Interviewer: The target is a chemosensory protein from Ditrysia: MKIFLIFALALAACSAETYTTENDNFDITAVVADTEALRKLTNCFIDKGECDTVGAGFKEDLGEAVEQACKKCTDAQKHIFKHFIAGLKEKLPAENQAFRNKYDPQNKYFVALEEAVAKY

The starting antibody Fv, numbered sequentially along each chain, is: VH: QVQLVQSGAEVKKPGASVKVSCKASGYEETNRAIHWVRQAPGQGLEWMGRISRDPSDIKYAPRLQDRVTMTRDTSTSTVYMELSSLRSEDTAVYYCARLGRNLPNYWGQGTTVTVSS VL: DVVMTQSPLSLPVTLGQPASISCKSSQSLLSLYGITLLNWFQQRPGQSPRRLIYEVSNRDSGVPDRFSGSGSGTDFTLKISRVEAEDVGVYYCMQNLLPPFTFGQGTRLEIK

Predicted starting complex, target first:
């Protein structure tokens, strides 16, 4: 009983340290499959296009998430980030370079980020 | 579980500026995007803009972009909205709000700004 | 800018009777990601606005189930199944698909 209560409190504290779950049900697979949707989302992130509310929500945490290797991401957010990165590399090489230039101009963060999200 | 508390009422002359503060407090993260919405007496709601967690990520309503400035101080969880070159039409209640898409919304109590000669 | 048009602008209702408010947008509120970004707000006399409904039909926590939202594309409806005295106030639809976010003109609900 005591161990269970302590464990439950620790789990609650850990979940309080993540980004909001507002977009955790986002269907990244559908977005990556649609090159124009992926381009519009990416252009929001790199300041080359308008952000709708969904894009703006992701963008709010994006800089910190890159710098910290998604430390504060939920499992769903790591899954989304993994597939976004993979889709961007495959389908939109110019936008991928612009994304890296904006969020990792010194090439310090992306290796750790990719490792942190790889298994999600 | 976020509370937004705004600065008190202001009376201004035409041509002046006003700066309204909005302080967030609570158990949830307090440095999220904050929106400003105003309401002239007897009128509807007008969105003025948003300042994101990143203070450099700002969007102003085009009607106001030449006169409105939004800033934030993350160390105090406080957002500021400054409106310059005030006109009588700027008489309104000014609200700050945290407008989650599918998460809870939180609104400040409102700040009355009166512009009169 | 997306124009939001409400009708009626004034809605006197007998206590306990249903009320219905229409909102039309000048363009579709369906995002590229399959989400329709239409909200309903209530403003009671002397109070800050309060969101009732998000994404067309989802009630916020603490909103009574007599409030329901429906619609798609450009046509949306807020319904109150049985109006109570506490429902007096102004109701606004609002789109948050794209900045500038825009509100309808408001519908003033009164008990007659």
């Amino acid at each position: 009983m005591k161990i269970f209560l302590i464990f439950a409190l620790a789990l609650a504290a850990c979940s309080a340290e993540t980004y909001t779950t507002e977009n955790d049900n986002f269907d990244i697979t559908a977005v990556v499959a649609d090159t124009e949707a992926l381009r519009k989302l990416t252009n929001c992130f790199i300041d080359k296009g308008e952000c709708d509310t969904v894009g703006a929500g992701f963008k709010e945490d994006l800089g910190e998430a890159v710098e910290q290797a998604c430390k504060k991401c939920t499992d769903a957010q790591k899954h989304i980030f993994k597939h976004f990165i993979a889709g961007l590399k495959e389908k939109l090489p110019a936008e991928n370079q612009a994304f890296r230039n904006k969020y990792d101009p010194q090439n310090k963060y992306f290796v750790a980020l990719e490792e942190a999200v790889a298994k999600y | 579980q976020v509370q937004l508390v705004q600065s008190g009422a202001e009376v201004k002359k035409p041509g002046a500026s006003v700066k309204v503060s909005c302080k967030a407090s609570g158990y949830e993260e307090t440095n999220r995007a904050i929106h400003w919405v105003r309401q002239a007496p007897g009128q509807g709601l007008e969105w003025m803009g948003r300042i994101s967690r990143d203070p450099s990520d700002i969007k102003y309503a085009p009607r106001l972009q030449d006169r409105v400035t939004m800033t934030r101080d993350t160390s105090t969880s406080t957002v500021y909205m400054e409106l310059s070159s005030l006109r009588s039409e700027d008489t309104a209640v000014y609200y700050c709000a945290r407008l989650g898409r599918n998460l809870p919304n939180y609104w400040g109590q409102g700040t009355t700004v009166t512009v009169s000669s | 800018d997306v124009v939001m048009t409400q009708s009626p602008l004034s809605l006197p209702v007998t206590l306990g009777q249903p009320a219905s408010i229409s909102c039309k947008s000048s363009q579709s509120l369906l995002s590229l990601y399959g989400i329709t970004l239409l909200n309903w707000f209530q403003q009671r006399p002397g109070q800050s606005p309060r969101r009732l409904i998000y994404e067309v039909s989802n009630r916020d926590s603490g909103v009574p189930d007599r409030f329901s939202g429906s619609g798609s594309g450009t046509d949306f409806t807020l319904k109150i199944s049985r109006v109570e005295a506490e429902d007096v106030g102004v109701y606004y639809c609002m789109q948050n698909l794209l900045p500038p976010f825009t509100f309808g003109q408001g519908t003033r609900l009164e008990i007659k």

Designer: Every structure and change in binding here is a prediction, not a measurement.

Interviewer: The first substitution is VH serine 52 to alanine. The serine grazes target Glu60. Does this mutant bind more tightly than the starting parent?

Designer: No, it is predicted to bind about as tightly, so the parent stays. Alanine grazes the same glutamate, suggesting the hydroxyl adds little.

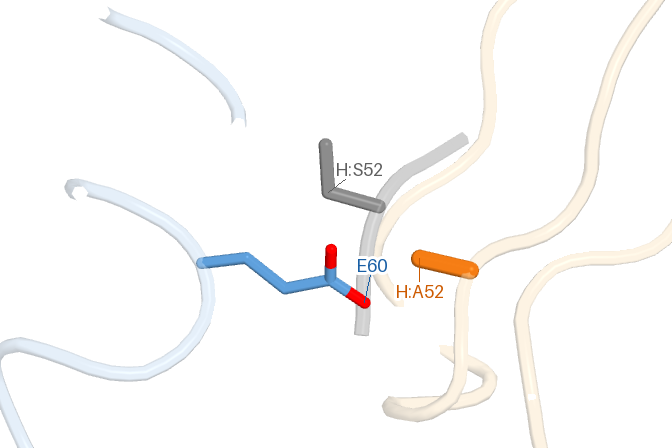
VH serine 52 to alanine beside target Glu60, with the old side chain gray, the new orange and the target blue. In every panel, a dashed line is a polar contact in that particular model; the discussion ignores those that don't recur across predictions.

Interviewer: Next come VH arginine 53 to serine and arginine 101 to asparagine, with VL serine 31 to methionine and tyrosine 33 to phenylalanine. VH Arg53 salt-bridges target Asp61 and Glu64, and VH Arg101 hydrogen-bonds target Glu22 and Asn23. VL Ser31 skims target Asp52, while VL Tyr33 rests on target Phe26, Val31, Leu41 and Val54. Is binding enhanced?

Designer: No, predicted binding is greatly diminished. The complex cannot be modelled reliably, so no new contacts explain the loss.

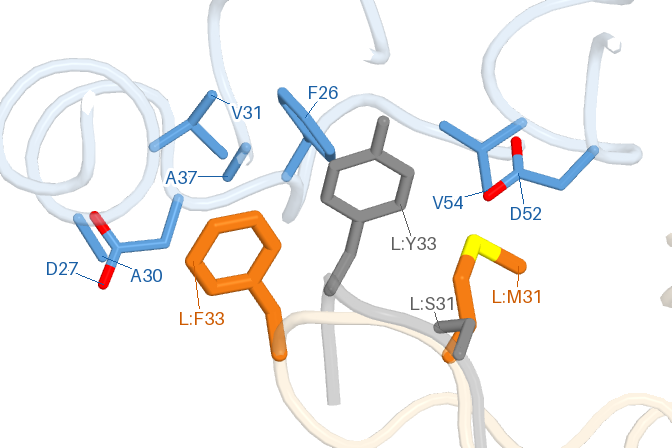
VL tyrosine 33 to phenylalanine and serine 31 to methionine, near target Phe26, Val31, Asp52 and Val54.

Interviewer: Take VH arginine 32 to aspartate and arginine 50 to threonine, with VL leucine 97 to arginine and proline 99 to valine. VH Arg32, in CDR-H1, salt-bridges target Glu60 and Asp61; the others make marginal contact. Assess whether this damages binding.

Designer: It does; computed binding suffers badly. The antibody shifts, and VH Asp32 hydrogen-bonds target Thr21 instead. Reversing a charge beside acidic residues probably hurts, though that substitution isn't isolated.

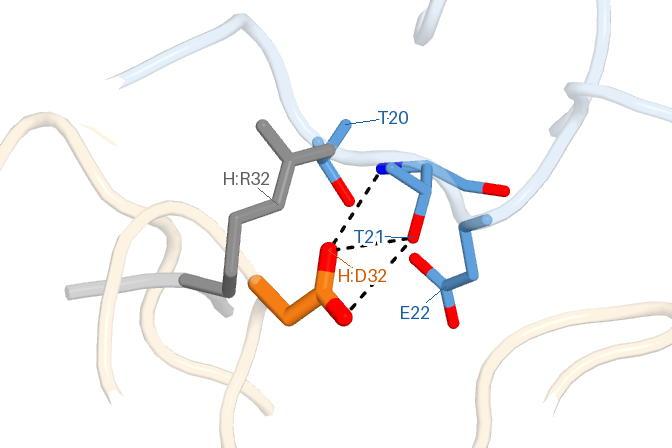
VH arginine 32 to aspartate near target Thr20, Thr21 and Glu22, with the old binder overlaid on the new pose.

Interviewer: Consider VH asparagine 102 to phenylalanine and VL leucine 98 to phenylalanine. The asparagine hydrogen-bonds the backbone of target Glu22; the leucine brushes target Asp52. Does this mutant bind more tightly?

Designer: No, less tightly in the prediction. VL Phe98 settles against target Cys51 and Asp52, and VH Phe102 bonds to target Glu22 through its own backbone. Position 102 may prefer a small polar side chain, but either substitution could be responsible.

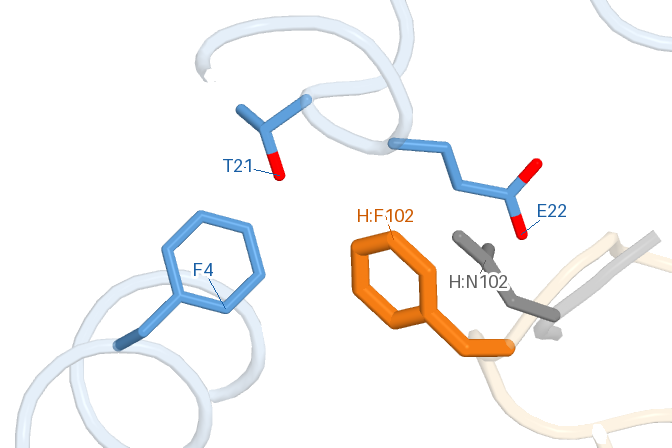
VH asparagine 102 to phenylalanine, with target Phe4, Thr21 and Glu22.

Interviewer: VL Leu32, in CDR-L1, lies against the target's helical Ala37 and Lys40. Is binding enhanced by leucine 32 to valine?

Designer: Yes, predicted binding is enhanced, and this becomes the parent. Valine keeps both contacts, while hydrogen bonds appear from VH Arg101 to target Asn25 and between the backbones of VL Asn96 and target Thr53. The shorter side chain may let the loops seat better.

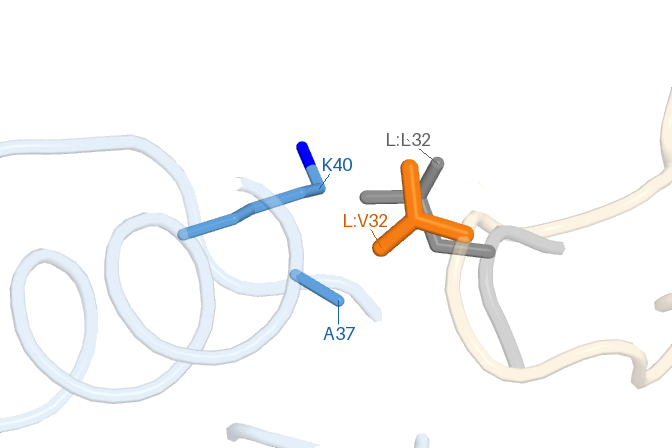
VL leucine 32 to valine, with target Ala37 and Lys40.

Interviewer: Now VH arginine 32 to asparagine and arginine 101 to serine, with VL tyrosine 33 to alanine and asparagine 96 to serine. The arginines hold the target's acidic helix and Glu22 loop, the tyrosine its hydrophobic patch, and the asparagine its Thr53. Does this damage binding?

Designer: It does; modelled binding suffers severely, and the pose moves. Both new VH residues scarcely reach the target, and VL Ala33 retains only target Phe26 and Val54. Several anchors probably weaken together.

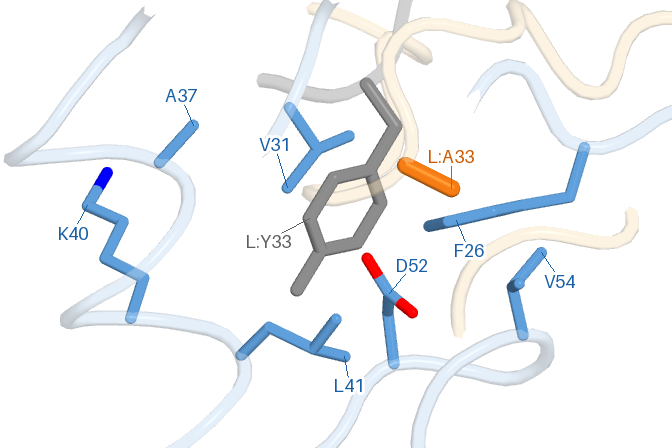
VL tyrosine 33 to alanine, with target Phe26, Val31, Leu41 and Val54.

Interviewer: What about VH arginine 32 to serine and lysine 59 to asparagine? The arginine pairs with target Glu60 and Asp61, the lysine with target Glu50. Is binding tighter than the parent's?

Designer: No, it is predicted to be weaker. Neither replacement keeps a lasting contact, suggesting that at least one of these positive charges matters against so acidic a surface.

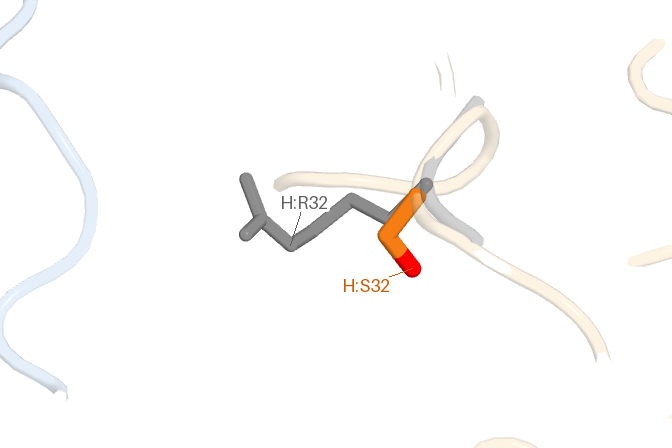
VH arginine 32 to serine, with the old binder overlaid on the new pose.

Interviewer: VH Arg53, in CDR-H2, lies against target Glu60 and salt-bridges target Asp61 and Glu64. Is binding enhanced by arginine 53 to leucine alone?

Designer: No, computed binding is diminished. Leucine has no stable contact there, and an uncharged, greasy side chain probably suits this acidic helix poorly.

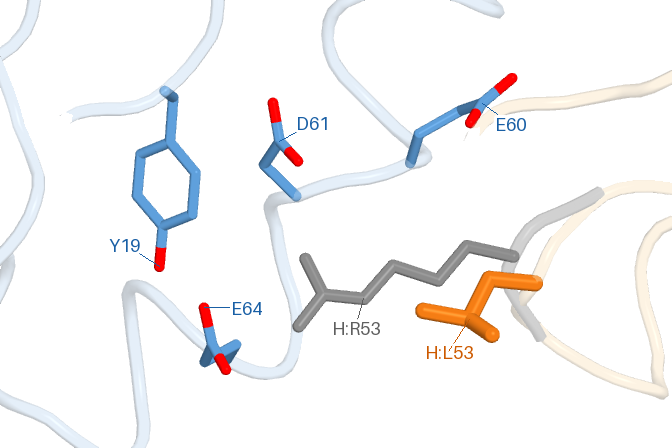
VH arginine 53 to leucine, with target Tyr19, Glu60, Asp61 and Glu64.

Interviewer: VH Arg101, in CDR-H3, hydrogen-bonds target Glu22, Asn23 and Asn25 and leans on target Thr53. Assess whether arginine 101 to serine damages binding.

Designer: It does; predicted binding suffers. Serine only grazes target Glu22, and seems too short to span the gap between that loop and target Thr53.

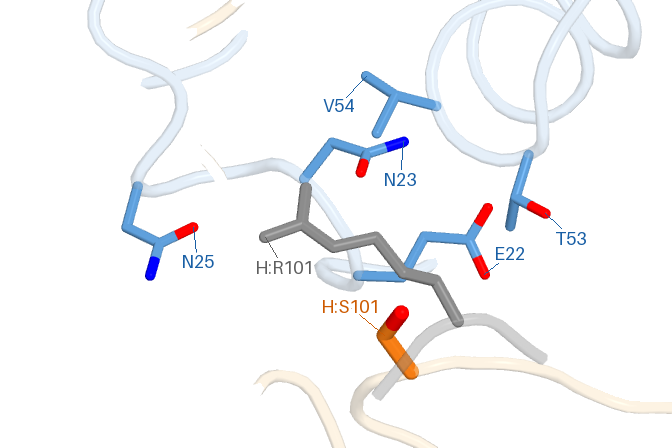
VH arginine 101 to serine, with target Glu22, Asn23, Asn25 and Thr53.

Interviewer: Next are VH glycine 100 to tyrosine and leucine 103 to arginine. The glycine skims target Glu22; the leucine rests on target Thr20 and Glu22. Does this mutant bind more tightly?

Designer: Yes, more tightly by prediction, and both substitutions carry forward. VH Tyr100 and Arg103 lie against target Glu22, and the arginine hydrogen-bonds target Thr21. Added surface and positive charge may suit this acidic loop, though their contributions can't be separated.

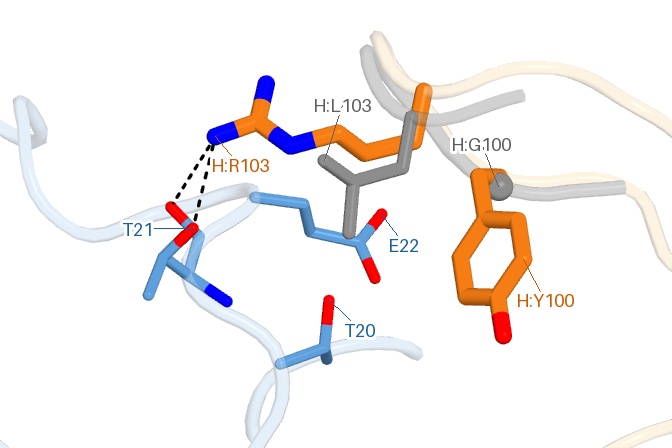
VH glycine 100 to tyrosine and leucine 103 to arginine, with target Thr20, Thr21 and Glu22.

Interviewer: Take VH arginine 101 to asparagine with VL leucine 97 to tryptophan. The arginine contacts target Glu22, Asn23 and Thr53; the leucine brushes target Asp52. Is binding enhanced?

Designer: No, expected binding is sharply diminished. VH Asn101 keeps only target Glu22, and the tryptophan adds no real contact. Losing arginine's reach probably hurts again, although the bulky tryptophan may contribute.

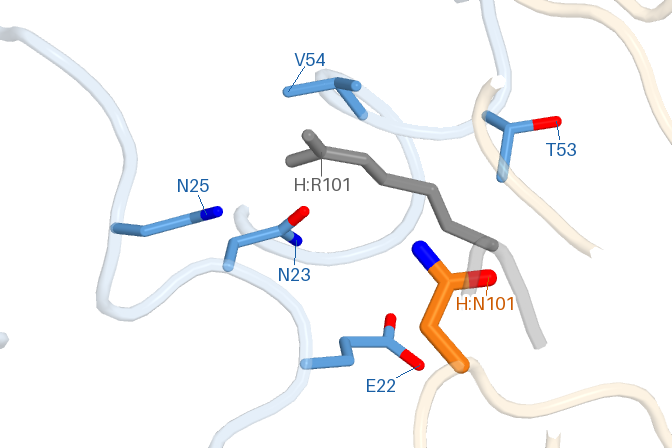
VH arginine 101 to asparagine, with target Glu22, Asn23, Asn25 and Thr53.

Interviewer: Now VH arginine 50 to lysine, arginine 53 to leucine and arginine 103 to glycine, with VL leucine 37 to valine. VH Arg50 is peripheral, VH Arg53 holds the acidic helix, VH Arg103 bonds to target Thr21, and VL Leu37 covers target Asp52 through Val54. Does this damage binding?

Designer: It does; predicted binding suffers greatly. The pose changes, VH Leu53 and Gly103 lose contact, and VL Val37 keeps only target Thr53. Removing two positive charges is a plausible cause.

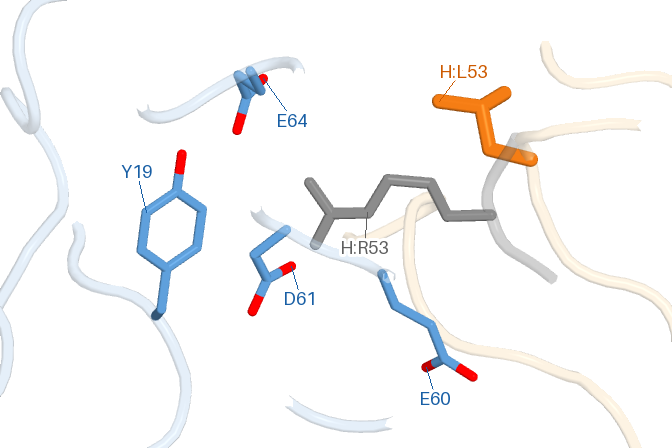
VH arginine 53 to leucine, with target Tyr19, Glu60, Asp61 and Glu64.

Interviewer: Consider VH glutamate 28 to threonine, serine 52 to alanine and asparagine 102 to threonine, with VL leucine 37 to phenylalanine. The glutamate has no lasting contact, the serine grazes target Glu60, the asparagine bonds to target Glu22, and the leucine covers target Asp52 through Val54. Is binding tighter?

Designer: Yes, it is computed to be tighter, making this the parent. VH Thr28 meets target Glu17, VH Thr102 preserves the hydrogen bond, and VL Phe37 covers target Thr53 and Val54. VH Arg32 gains a salt bridge to target Glu22, though VH Arg103 loses its bonds to target Thr21. Removing a negative charge may help CDR-H1 approach, but no single substitution can take the credit.

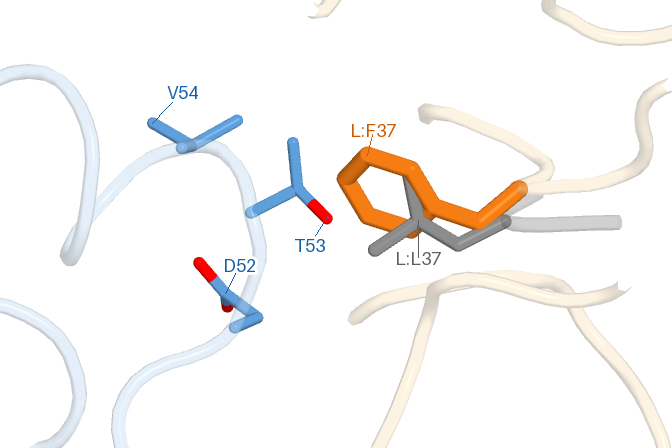
VL leucine 37 to phenylalanine, with target Asp52, Thr53 and Val54.

Interviewer: Next is VH arginine 53 to tyrosine, with VL valine 32 to phenylalanine, proline 99 to valine and phenylalanine 101 to leucine. The arginine pairs with target Asp61 and Glu64, VL Val32 meets target Ala37 and Lys40, and the others hardly make contact. Is binding enhanced?

Designer: No, modelled binding is much diminished. VH Tyr53 keeps only a backbone hydrogen bond, VL Phe32 loses target Lys40, and VL Tyr33 loses target Ala37 and Leu41. Lost charge and crowding in CDR-L1 may both contribute.

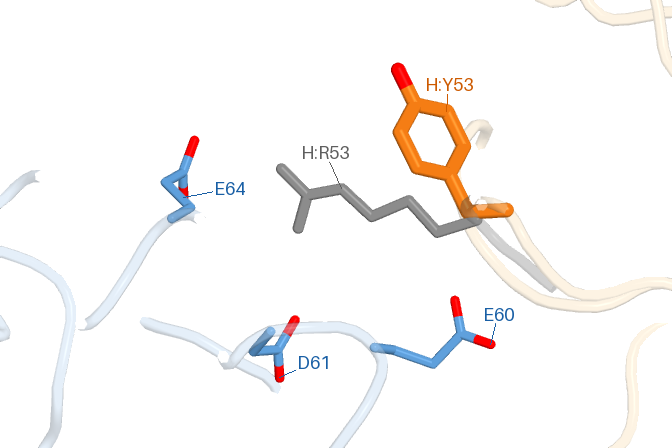
VH arginine 53 to tyrosine, with target Glu60, Asp61 and Glu64.

Interviewer: VL Asn96, in CDR-L3, hydrogen-bonds target Thr53 through both backbone and side chain. Assess whether asparagine 96 to glycine damages binding.

Designer: It doesn't; predicted binding is stable, and the parent stays. Glycine still bonds to target Thr53 through its backbone, so the side chain appears dispensable.

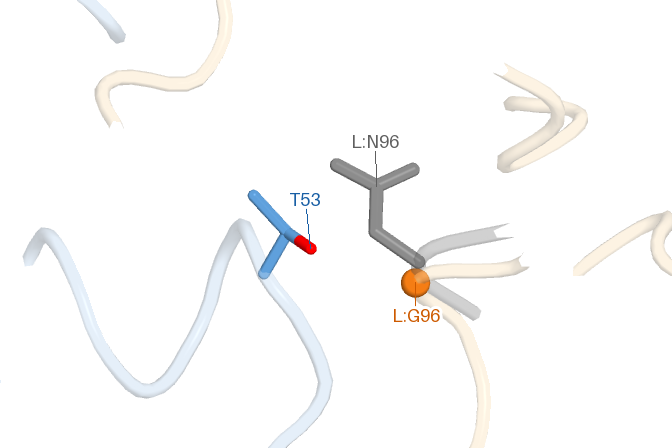
VL asparagine 96 to glycine, with target Thr53.

Interviewer: And VH arginine 53 to lysine? The arginine engages target Glu60, Asp61 and Glu64. Does this mutant bind more tightly?

Designer: No, about as tightly in the prediction, so arginine stays. Lysine keeps only a backbone hydrogen bond to target Glu60, so the contacts don't explain the tolerance. Nearby positive charge may matter more than particular salt bridges.

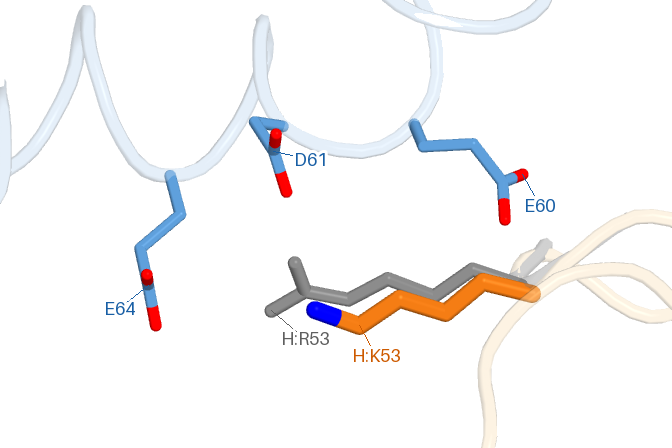
VH arginine 53 to lysine, with target Glu60, Asp61 and Glu64.

Interviewer: Take VH tyrosine 100 to arginine and arginine 103 to leucine, with VL valine 32 to glutamate and asparagine 96 to aspartate. The VH pair covers target Thr20 through Glu22, the valine meets target Ala37 and Lys40, and the asparagine bonds to target Thr53. Is binding enhanced?

Designer: No, predicted binding falls steeply, even though VL Glu32 salt-bridges target Lys40 and VL Asp96 keeps the hydrogen bonds. VH Arg100 only skims target Glu22, and CDR-H1 loses contacts. Poorer packing and added negative charge probably outweigh the new bridge.

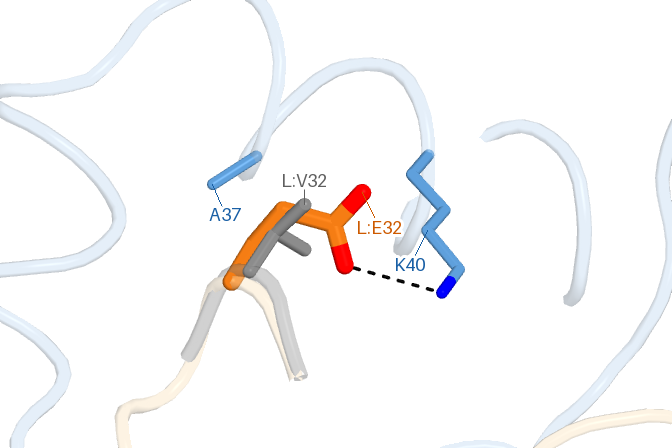
VL valine 32 to glutamate, with target Ala37 and Lys40.

Interviewer: Which design is best overall?

Designer: The current parent, with VH Thr28, Ala52, Tyr100, Thr102 and Arg103, and VL Val32 and Phe37. It is predicted to bind far better than the start: VH: QVQLVQSGAEVKKPGASVKVSCKASGYTETNRAIHWVRQAPGQGLEWMGRIARDPSDIKYAPRLQDRVTMTRDTSTSTVYMELSSLRSEDTAVYYCARLYRTRPNYWGQGTTVTVSS VL: DVVMTQSPLSLPVTLGQPASISCKSSQSLLSVYGITFLNWFQQRPGQSPRRLIYEVSNRDSGVPDRFSGSGSGTDFTLKISRVEAEDVGVYYCMQNLLPPFTFGQGTRLEIK

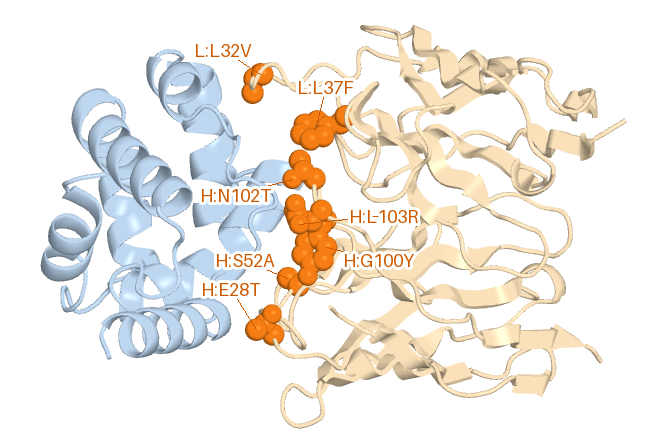
The final complex, target pale blue and binder pale orange, with side chains that differ from the start as orange spheres.

Interviewer: What does this target want from a binder?

Designer: The predictions favor positive charge facing its acidic helix: arginine or lysine at VH 53, and probably arginine at VH 32. Along the target's Glu22 loop, they favor the long reach of VH Arg101 and, on evidence from combined substitutions, VH Tyr100, Arg103 and a small polar residue at VH 102.

On VL, they favor compact valine at 32, with Tyr33 on the hydrophobic patch and Phe37 over target Thr53 and Val54, though neither aromatic is varied alone. VL 96 seems to need mainly its backbone. They argue against uncharged replacements at VH 53, shortening VH 101 and, less certainly, adding bulk at VL 32 or acidic residues at the interface.